A largely helical surface on the ribonuclease P protein component poses a mixed chemical problem: nonpolar I66, P69, F92 and I100 lie among polar and charged residues. An antibody Fv has to cover the greasy parts while making up for the water it strips from the rest.

Target sequence: MQVLSKRSEFLAAARARRQGSKGMMVQGRNRGDGDGTRVGFTCSKKVGNAVARNRAKRRLREVARIVLPSHGKPGWDYVLIGRATETALRPFEQLQGDLIHALKKIHNAPRRKD

Starting Fv: VH: QVQLQESGPGLVKPSETLSLTCTVSGFSITRFLWHWVRQAPGKGLEWLGVIYTPDVTDYNTPFTSRLTISVDTSKNQFSLKLSSVTAADTAVYYCARSLYNALDHWGQGTLVTVSS VL: EIVLTQSPDFQSVTPKEKVTITCRASQSVQSFLHWYQQKPDQSPKLLIKHATELASGIPSRFSGSGSGTDFTLTINSLEAEDAATYYCQQSRSSIWTFGQGTKLEIK

Co-folded model of the target and the binder:
């Protein structure tokens, strides 16, 4: 599973669908291609200092590793966004549920066209 | 320390609804993911579905129209309802929990026989 | 649907022998493959998670290997208590499936 690294990829995801949950915010963008699932991780200074942000990112990477193979879709970009306190402290299985719930909501949302 | 106990009727008539409850002790039901798995006599294991929190589930394809998995957090229980049963639904039914997508705790199982 | 095919279906084995059981997936499951042991009239018990990780409390004579589509469970010096049916299970899909099972009996 490929990791997003370019600012333009994060900006494109930020303009697309999103769903919040207690343990994270999730953005999802259908690229409209047949390539693999891609994922990015963001923890702003609202999450805390560098140590707190790194802990939150580590937990988001692990939940993505467990969930996206089964619940992510080919041709989609996802960005997982950390939340202060909850991303670091919420039981891991509840983070799994948060991500699965968010993915189902994002995938089932009506597609908006310009 | 986590214990799972299935309960419900052992005999169900064809066309009726099979209803089972799994009582969870040792931890809050909100901390894990909860599954139903069955095993027909002399046969292999068949995964039925999982409940995430809140009201989000995944069901195995043959059961999507007949299966409901639900949770009662106040009783620390989750349940299975399988409608329109036939003799093919006769099996031992297990409740189980998953951690990192592995089924690490199982109930003892309860035999449900579908017979007129 | 991801189909898991185990081999052999049945094996009669002698204590102290090395035993291998295979699981082949119809498409890649990466490392999302788990092994369970079920003794007669008992619930299944997790042995190996994520292809290679020994579950808590499981004897070191059990090991798992493989990735993608081809997986192996190894019992390295069989004990009499290992007579059971063994199942692989994949969690790569949102729809989980088990292999058909491999029954080991003691000669």
């Amino acid at each position: 599973m490929q990791v997003l690294s370019k600012r333009s990829e994060f900006l494109a995801a930020a303009r697309a669908r999103r769903q919040g949950s207690k343990g994270m915010m999730v953005q999802g963008r259908n690229r409209g291609d047949g390539d693999g699932t891609r994922v990015g991780f963001t923890c702003s200074k609202k999450v805390g200092n560098a140590v707190a942000r790194n802990r939150a990112k580590r937990r988001l990477r692990e939940v993505a590793r467990i969930v996206l193979p089964s619940h992510g879709k080919p041709g989609w970009d996802y960005v997982l966004i950390g939340r202060a306190t909850e991303t670091a402290l919420r039981p891991f299985e509840q983070l799994q549920g948060d991500l699965i719930h968010a993915l189902k909501k994002i995938h089932n949302a009506p597609r908006r066209k310009d | 320390q986590v214990q799972l106990q299935e309960s419900g009727p052992g005999l169900v008539k064809p066309s009726e609804t099979l209803s089972l409850t799994c009582t969870v002790s040792g931890f809050s039901i909100t901390r894990f993911l909860w599954h139903w798995v069955r095993q027909a006599p002399g046969k292999g294991l068949e995964w039925l579905g999982v409940i995430y929190t809140p009201d989000v589930t995944d069901y195995n394809t043959p059961f999507t129209s007949r299966l409901t998995i639900s949770v009662d957090t106040s009783k620390n229980q989750f349940s299975l309802k399988l409608s329109s049963v036939t003799a093919a639904d006769t099996a031992v039914y297990y409740c189980a929990r998953s951690l990192y997508n592995a089924l690490d705790h199982w109930g003892q199982g309860t035999l449900v026989t579908v017979s007129s | 649907e991801i189909v898991l095919t185990q081999s052999p279906d049945f094996q009669s084995v002698t204590p102290k022998e090395k035993v291998t059981i295979t699981c082949r997936a119809s498409q890649s499951v990466q490392s999302f493959l788990h092994w369970y042991q079920q003794k007669p009239d008992q619930s299944p018990k997790l042995l190996i998670k994520h292809a290679t990780e020994l579950a808590s409390g499981i004897p070191s004579r059990f090991s798992g290997s493989g990735s993608g589509t081809d997986f192996t469970l190894t019992i390295n010096s069989l004990e009499a208590e290992d007579a059971a049916t063994y199942y692989c299970q994949q969690s790569r899909s949102s729809i989980w499936t088990f292999g058909q099972g491999t029954k080991l009996e003691i000669k």

All structures and binding outcomes here are predictions, and none comes from measurement. Residues are numbered sequentially along each chain, not by an antibody scheme. Each step is made from, and compared with, the best design so far.

How does heavy-chain N101S, in CDR-H3, fare in the prediction? Far worse. N101 hydrogen-bonds to target Q96, and serine may be too short to reach it. The variant cannot be placed reliably, so its contacts are unknown.

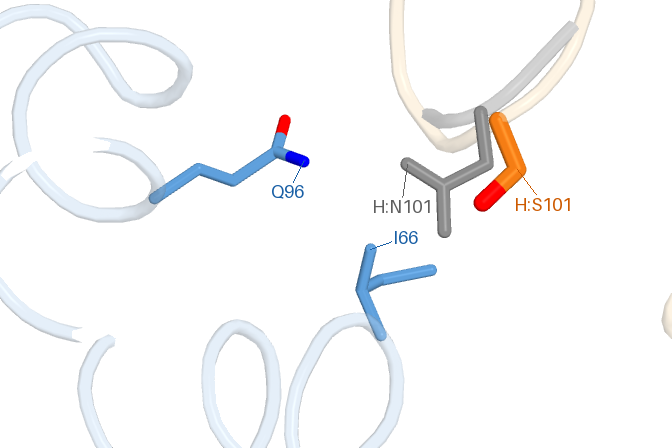
Heavy-chain N101S overlaid on the earlier pose, with the old side chain gray, the new one orange, and target I66 and Q96 blue. In every panel, a dashed line is a polar contact in that particular model; the text follows the consensus of the predictions, so the two can differ.

What does heavy-chain Y52T+V56D+N101T do to predicted affinity? It lowers it sharply, leaving no dependable pose. In CDR-H2, Y52 normally rests on target I100, and V56 on target H101 and K104. Losing that packing or N101's hydrogen bond could be responsible.

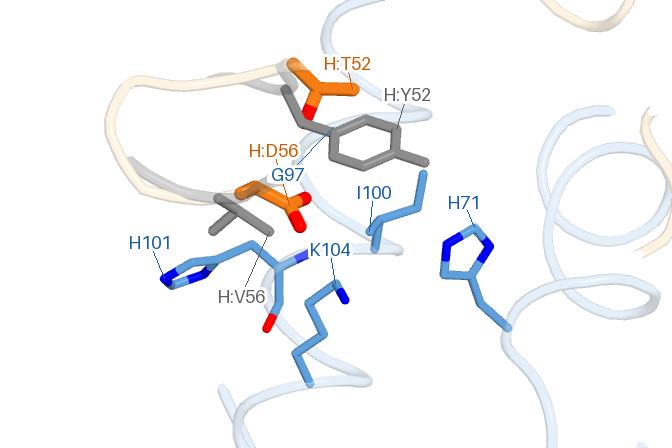
Heavy-chain Y52T+V56D overlaid on the earlier pose, near target I100, H101 and K104.

Is heavy-chain L33H, in CDR-H1, a gain or a loss for modelled binding? Seemingly a gain, and it is carried forward. Leucine simply lies against target Q96. Histidine keeps that contact, reaches target E93 and hydrogen-bonds to its backbone, suggesting that a polar ring suits this polar patch.

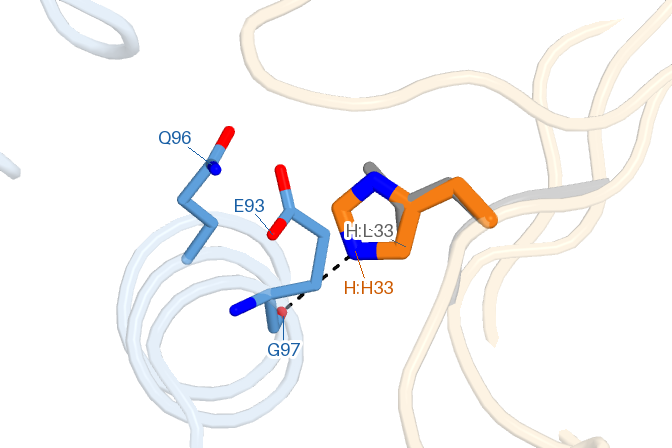
Heavy-chain L33H with target E93, Q96 and G97.

How is light-chain S91D, in CDR-L3, predicted to fare? Far worse. Serine only grazes target S70, and the variant has no trustworthy pose. Burying an unpaired charge could be costly, but the contacts do not establish the cause.

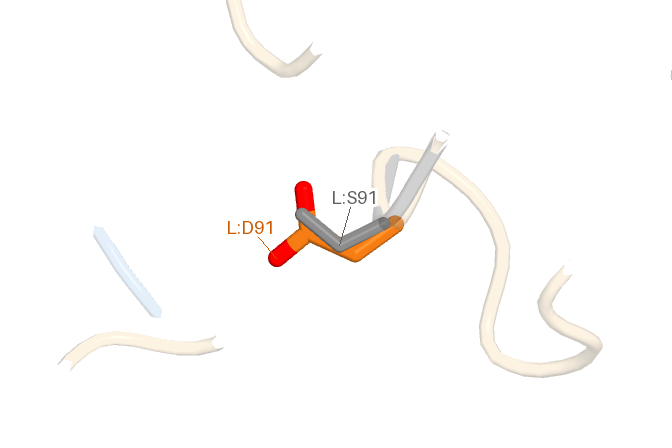
Light-chain S91D overlaid on the earlier pose.

What does light-chain F32Q, in CDR-L1, do to computed affinity? It lowers it. Phenylalanine sits against target P69, whereas glutamine merely brushes target I66. Aromatic rings pack well on proline, and a flexible amide is probably a poor substitute.

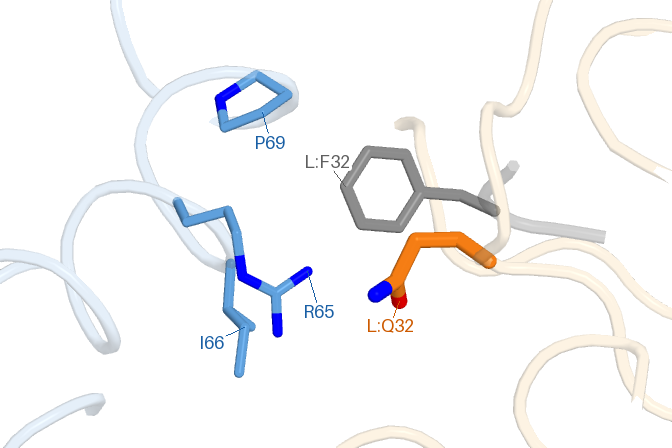
Light-chain F32Q with target R65, I66 and P69.

Is heavy-chain Y100R, in CDR-H3, a predicted gain or loss? Seemingly a gain, and it joins the design. Tyrosine packs against target E62, I66 and F92. Arginine gives up I66, keeps F92 and the hydrogen bond from its own backbone to target E93, and forms a salt bridge with E62. Pairing that acid plausibly outweighs the lost packing.

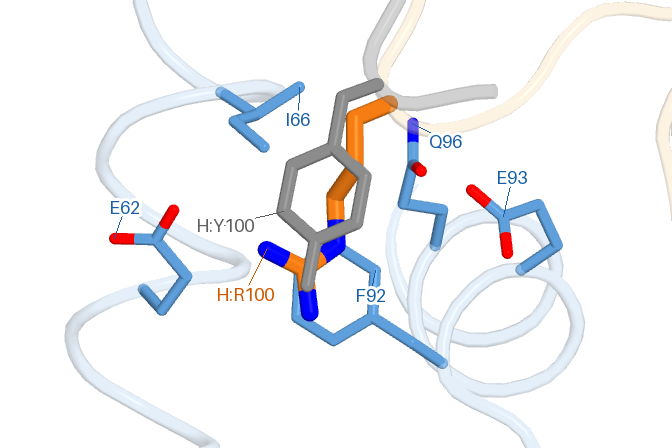
Heavy-chain Y100R with target E62, I66, F92 and E93.

How does heavy-chain R31S+H33L with light-chain R92H fare in the model? Far worse. Heavy-chain position 31 leaves target P91, while position 33 loses target Q96 and the hydrogen bond to E93. Light-chain position 92 stays against target P69 but trades its hydrogen bond there for a backbone-to-backbone bond with target S70. Undoing the helpful histidine probably contributes, though the mutations' shares cannot be separated.

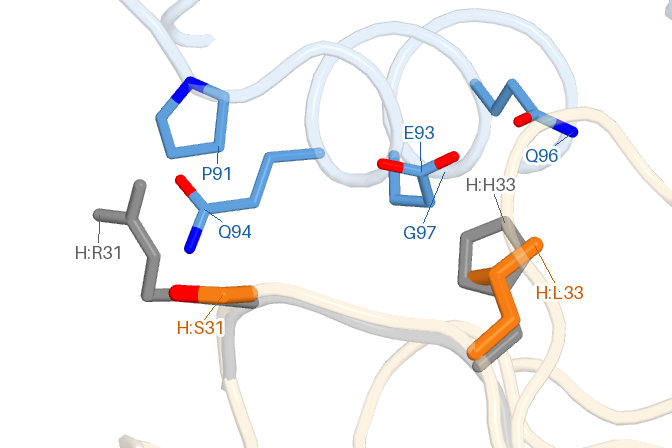
Heavy-chain R31S+H33L with target P91, E93, Q94 and Q96.

What does heavy-chain D58E, in CDR-H2, do to expected affinity? Nothing meaningful, so aspartate stays. Either acid hydrogen-bonds to target H71 and pairs with target K104, so the extra length seems tolerated. Elsewhere, heavy-chain H33 gains a hydrogen bond to target Q96, and heavy-chain Y52 and T53 meet target H71 and Q94, respectively, while heavy-chain R31 leaves target P91.

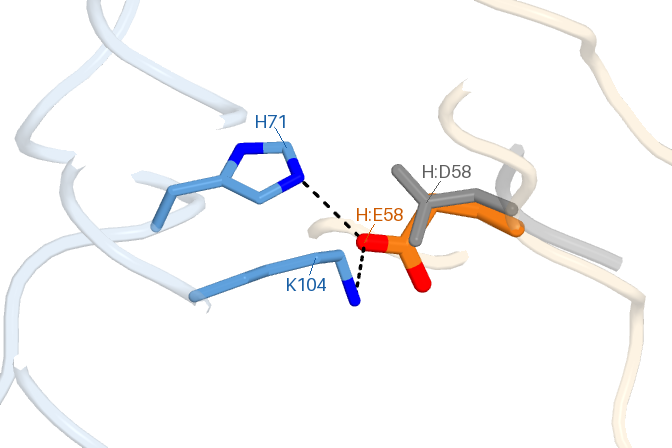
Heavy-chain D58E with target H71 and K104.

Is light-chain Q30E, in CDR-L1, a gain or a loss for predicted binding? Seemingly a wash, and it is set aside. Both side chains only skim target P69, so the added charge appears to have little to act on.

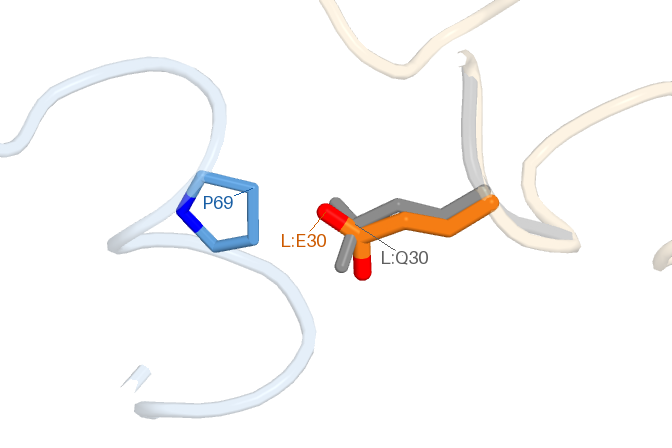
Light-chain Q30E with target P69.

How is heavy-chain N101W expected to fare? Worse. Tryptophan lies against target I66, V67 and I100 and hydrogen-bonds to the I66 backbone, but the bond to target Q96 is gone. Together with the serine result, this suggests that a well-placed amide matters more here than added nonpolar surface.

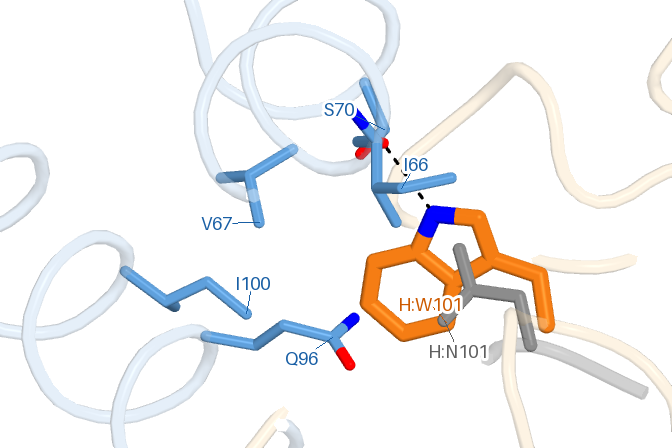
Heavy-chain N101W with target I66, V67, Q96 and I100.

What does heavy-chain T30S, in CDR-H1, do to modelled affinity? It holds steady, and threonine stays. The hydrogen bond to target Q94 uses this residue's backbone, which likely explains why the methyl group is dispensable.

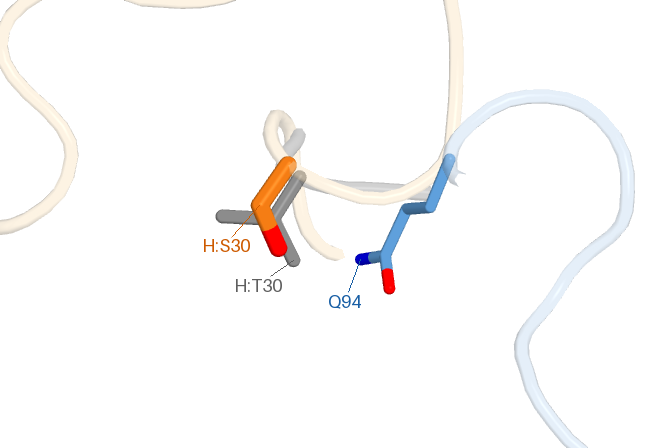
Heavy-chain T30S with target Q94.

Is heavy-chain R31T, next door, a computed gain or loss? Seemingly neither, so arginine remains. Its packing against target P91 gives way to faint contact with target E93 and Q94, implying that P91 contributes little.

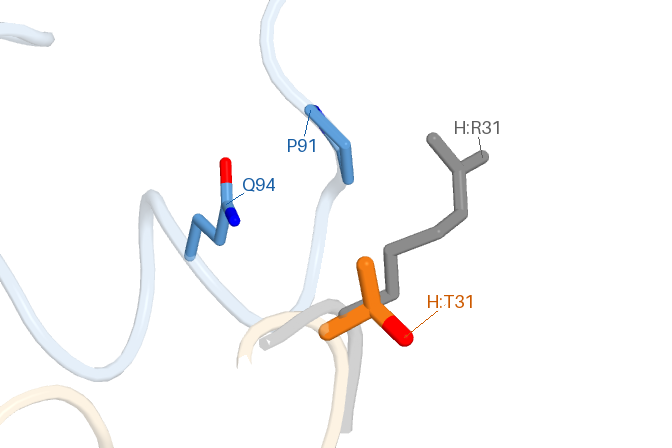
Heavy-chain R31T with target P91 and Q94.

How does light-chain F32R fare in the prediction? Worse. Phenylalanine now covers target I66 and P69. Arginine keeps P69 and hydrogen-bonds to the target backbone at R65 and I66, but brings its positive charge close to R65. Heavy-chain N101 also loses its bond to target Q96. Repulsion, that lost bond and the missing aromatic ring may all count.

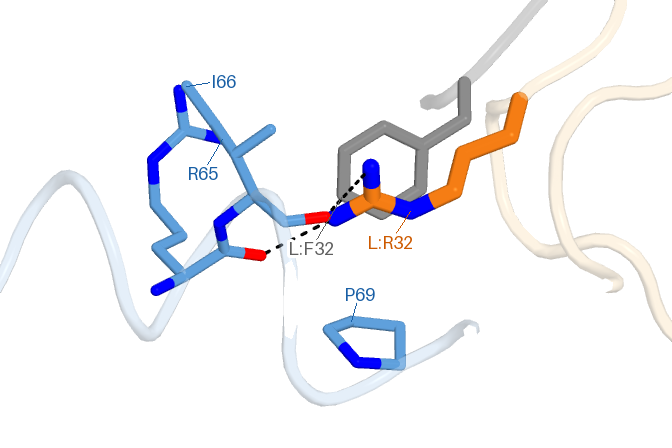
Light-chain F32R with target R65, I66 and P69.

What does heavy-chain F32N+S98G with light-chain R92G do to predicted affinity? Nothing meaningful, and none is kept. The heavy-chain positions hardly reach target E93 before or after. Light-chain G92 gives up arginine's packing and hydrogen bond at target P69, and heavy-chain R100 switches its salt bridge from target E62 to E93. The lost contacts may be dispensable, or the changes may offset one another.

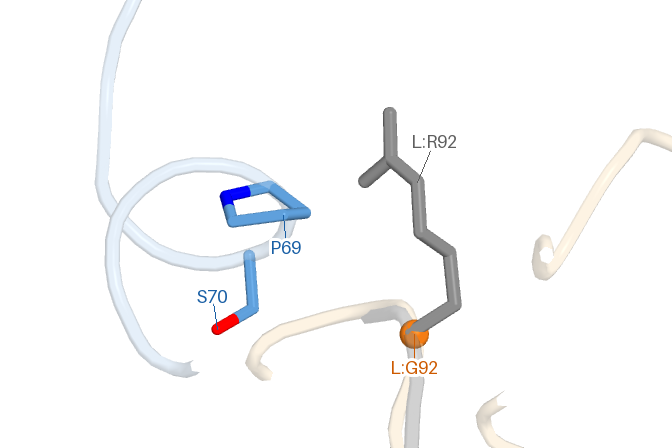
Light-chain R92G with target P69 and S70.

Is heavy-chain H33F a gain or a loss for modelled binding? Seemingly a loss. Phenylalanine still meets target Q96 but cannot make histidine's hydrogen bond to the target E93 backbone. Heavy-chain R100 and N101 also lose their bonds to E93 and Q96, although heavy-chain Y52 gains one to target H71. With leucine also inferior, histidine's polarity appears to matter more than simply having a ring.

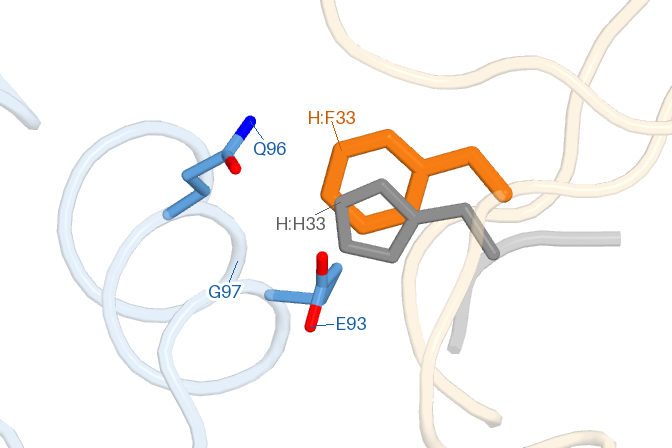
Heavy-chain H33F with target E93, Q96 and G97.

How is heavy-chain D58E+L99I with light-chain Q30E predicted to fare? Better, and it becomes the best design so far. Heavy-chain E58 keeps its bond to target H71 but loses the salt bridge to target K104. Heavy-chain I99, in CDR-H3, rests on target E93 as leucine does, and light-chain E30 remains peripheral.

Around them, heavy-chain F32 settles against target E93, heavy-chain H33 hydrogen-bonds to target Q96, and heavy-chain Y52 meets target H71 as light-chain S94 leaves it. D58E and Q30E are each neutral alone, which points to L99I or a combined effect on fit. L99I is never tested by itself.

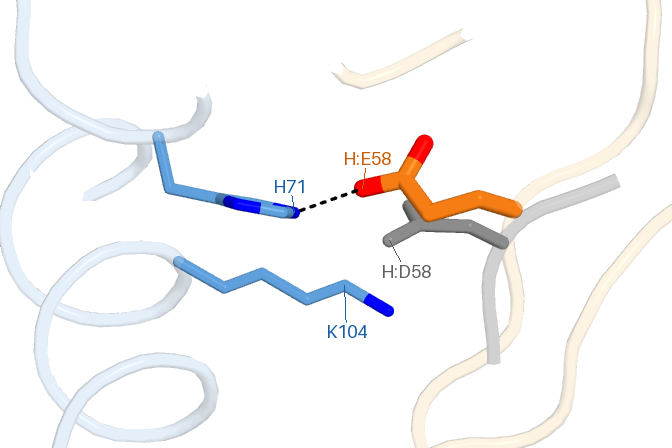
Heavy-chain D58E with target H71 and K104.

What does heavy-chain F32R with light-chain S31Y+S91A do to computed affinity? It lowers it sharply. Heavy-chain R32 adds a salt bridge to its packing on target E93, but heavy-chain H33 loses its bond to target Q96, and heavy-chain T53 shifts from target Q94 to G97. Light-chain position 31 has no lasting target contact either way, and position 91 loses its slight touch on target S70. These modest shifts do not fully explain so large a drop or single out a mutation.

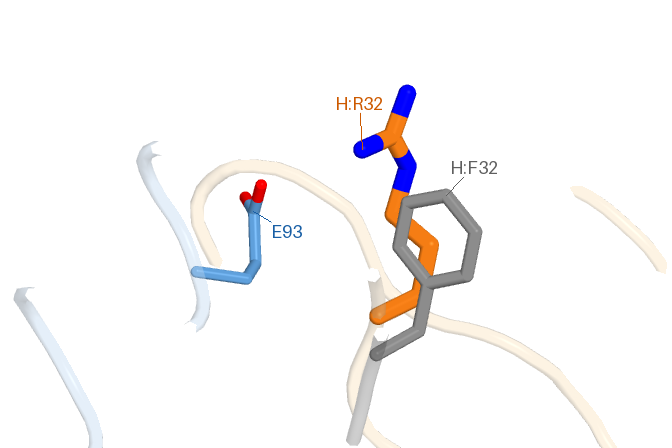
Heavy-chain F32R with target E93.

The best design overall carries heavy-chain L33H+D58E+L99I+Y100R and light-chain Q30E. It is predicted to bind far better than the start, with a confidently modelled interface.

Final Fv: VH: QVQLQESGPGLVKPSETLSLTCTVSGFSITRFHWHWVRQAPGKGLEWLGVIYTPDVTEYNTPFTSRLTISVDTSKNQFSLKLSSVTAADTAVYYCARSIRNALDHWGQGTLVTVSS VL: EIVLTQSPDFQSVTPKEKVTITCRASQSVESFLHWYQQKPDQSPKLLIKHATELASGIPSRFSGSGSGTDFTLTINSLEAEDAATYYCQQSRSSIWTFGQGTKLEIK

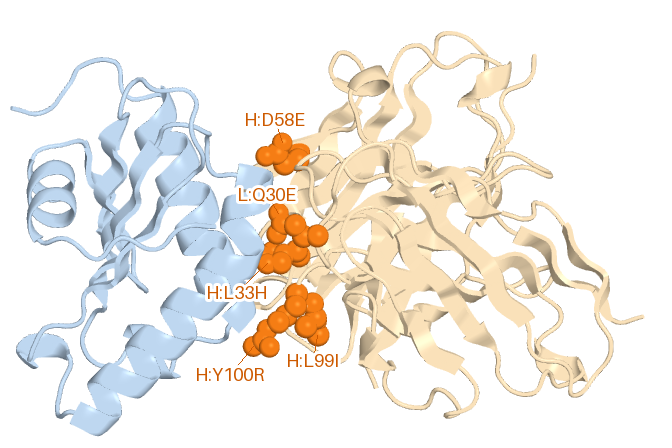
The whole final complex, with the target pale blue, the binder pale orange and side chains that differ from the start as orange spheres.

The predictions favor precise polar partners around target E93 and Q96: histidine at heavy-chain 33 and asparagine at heavy-chain 101. At heavy-chain 100 they prefer arginine to tyrosine, lying against target F92 near the acids, although its salt bridge to target E62 is not among the final contacts. At light-chain 32 they favor an aromatic ring over target I66 and P69. Heavy-chain Y52 and V56 cover target I100, though neither is tested alone, and either acid serves at heavy-chain 58 beside target H71. Heavy-chain 30 and 31 and light-chain 30 show some latitude.

The predictions disfavor nonpolar side chains at heavy-chain 33, shrinking or greatly enlarging heavy-chain 101, flexible polar or positive residues at light-chain 32, and aspartate at light-chain 91. They also suggest avoiding new contacts that come at the expense of hydrogen bonds to target Q96.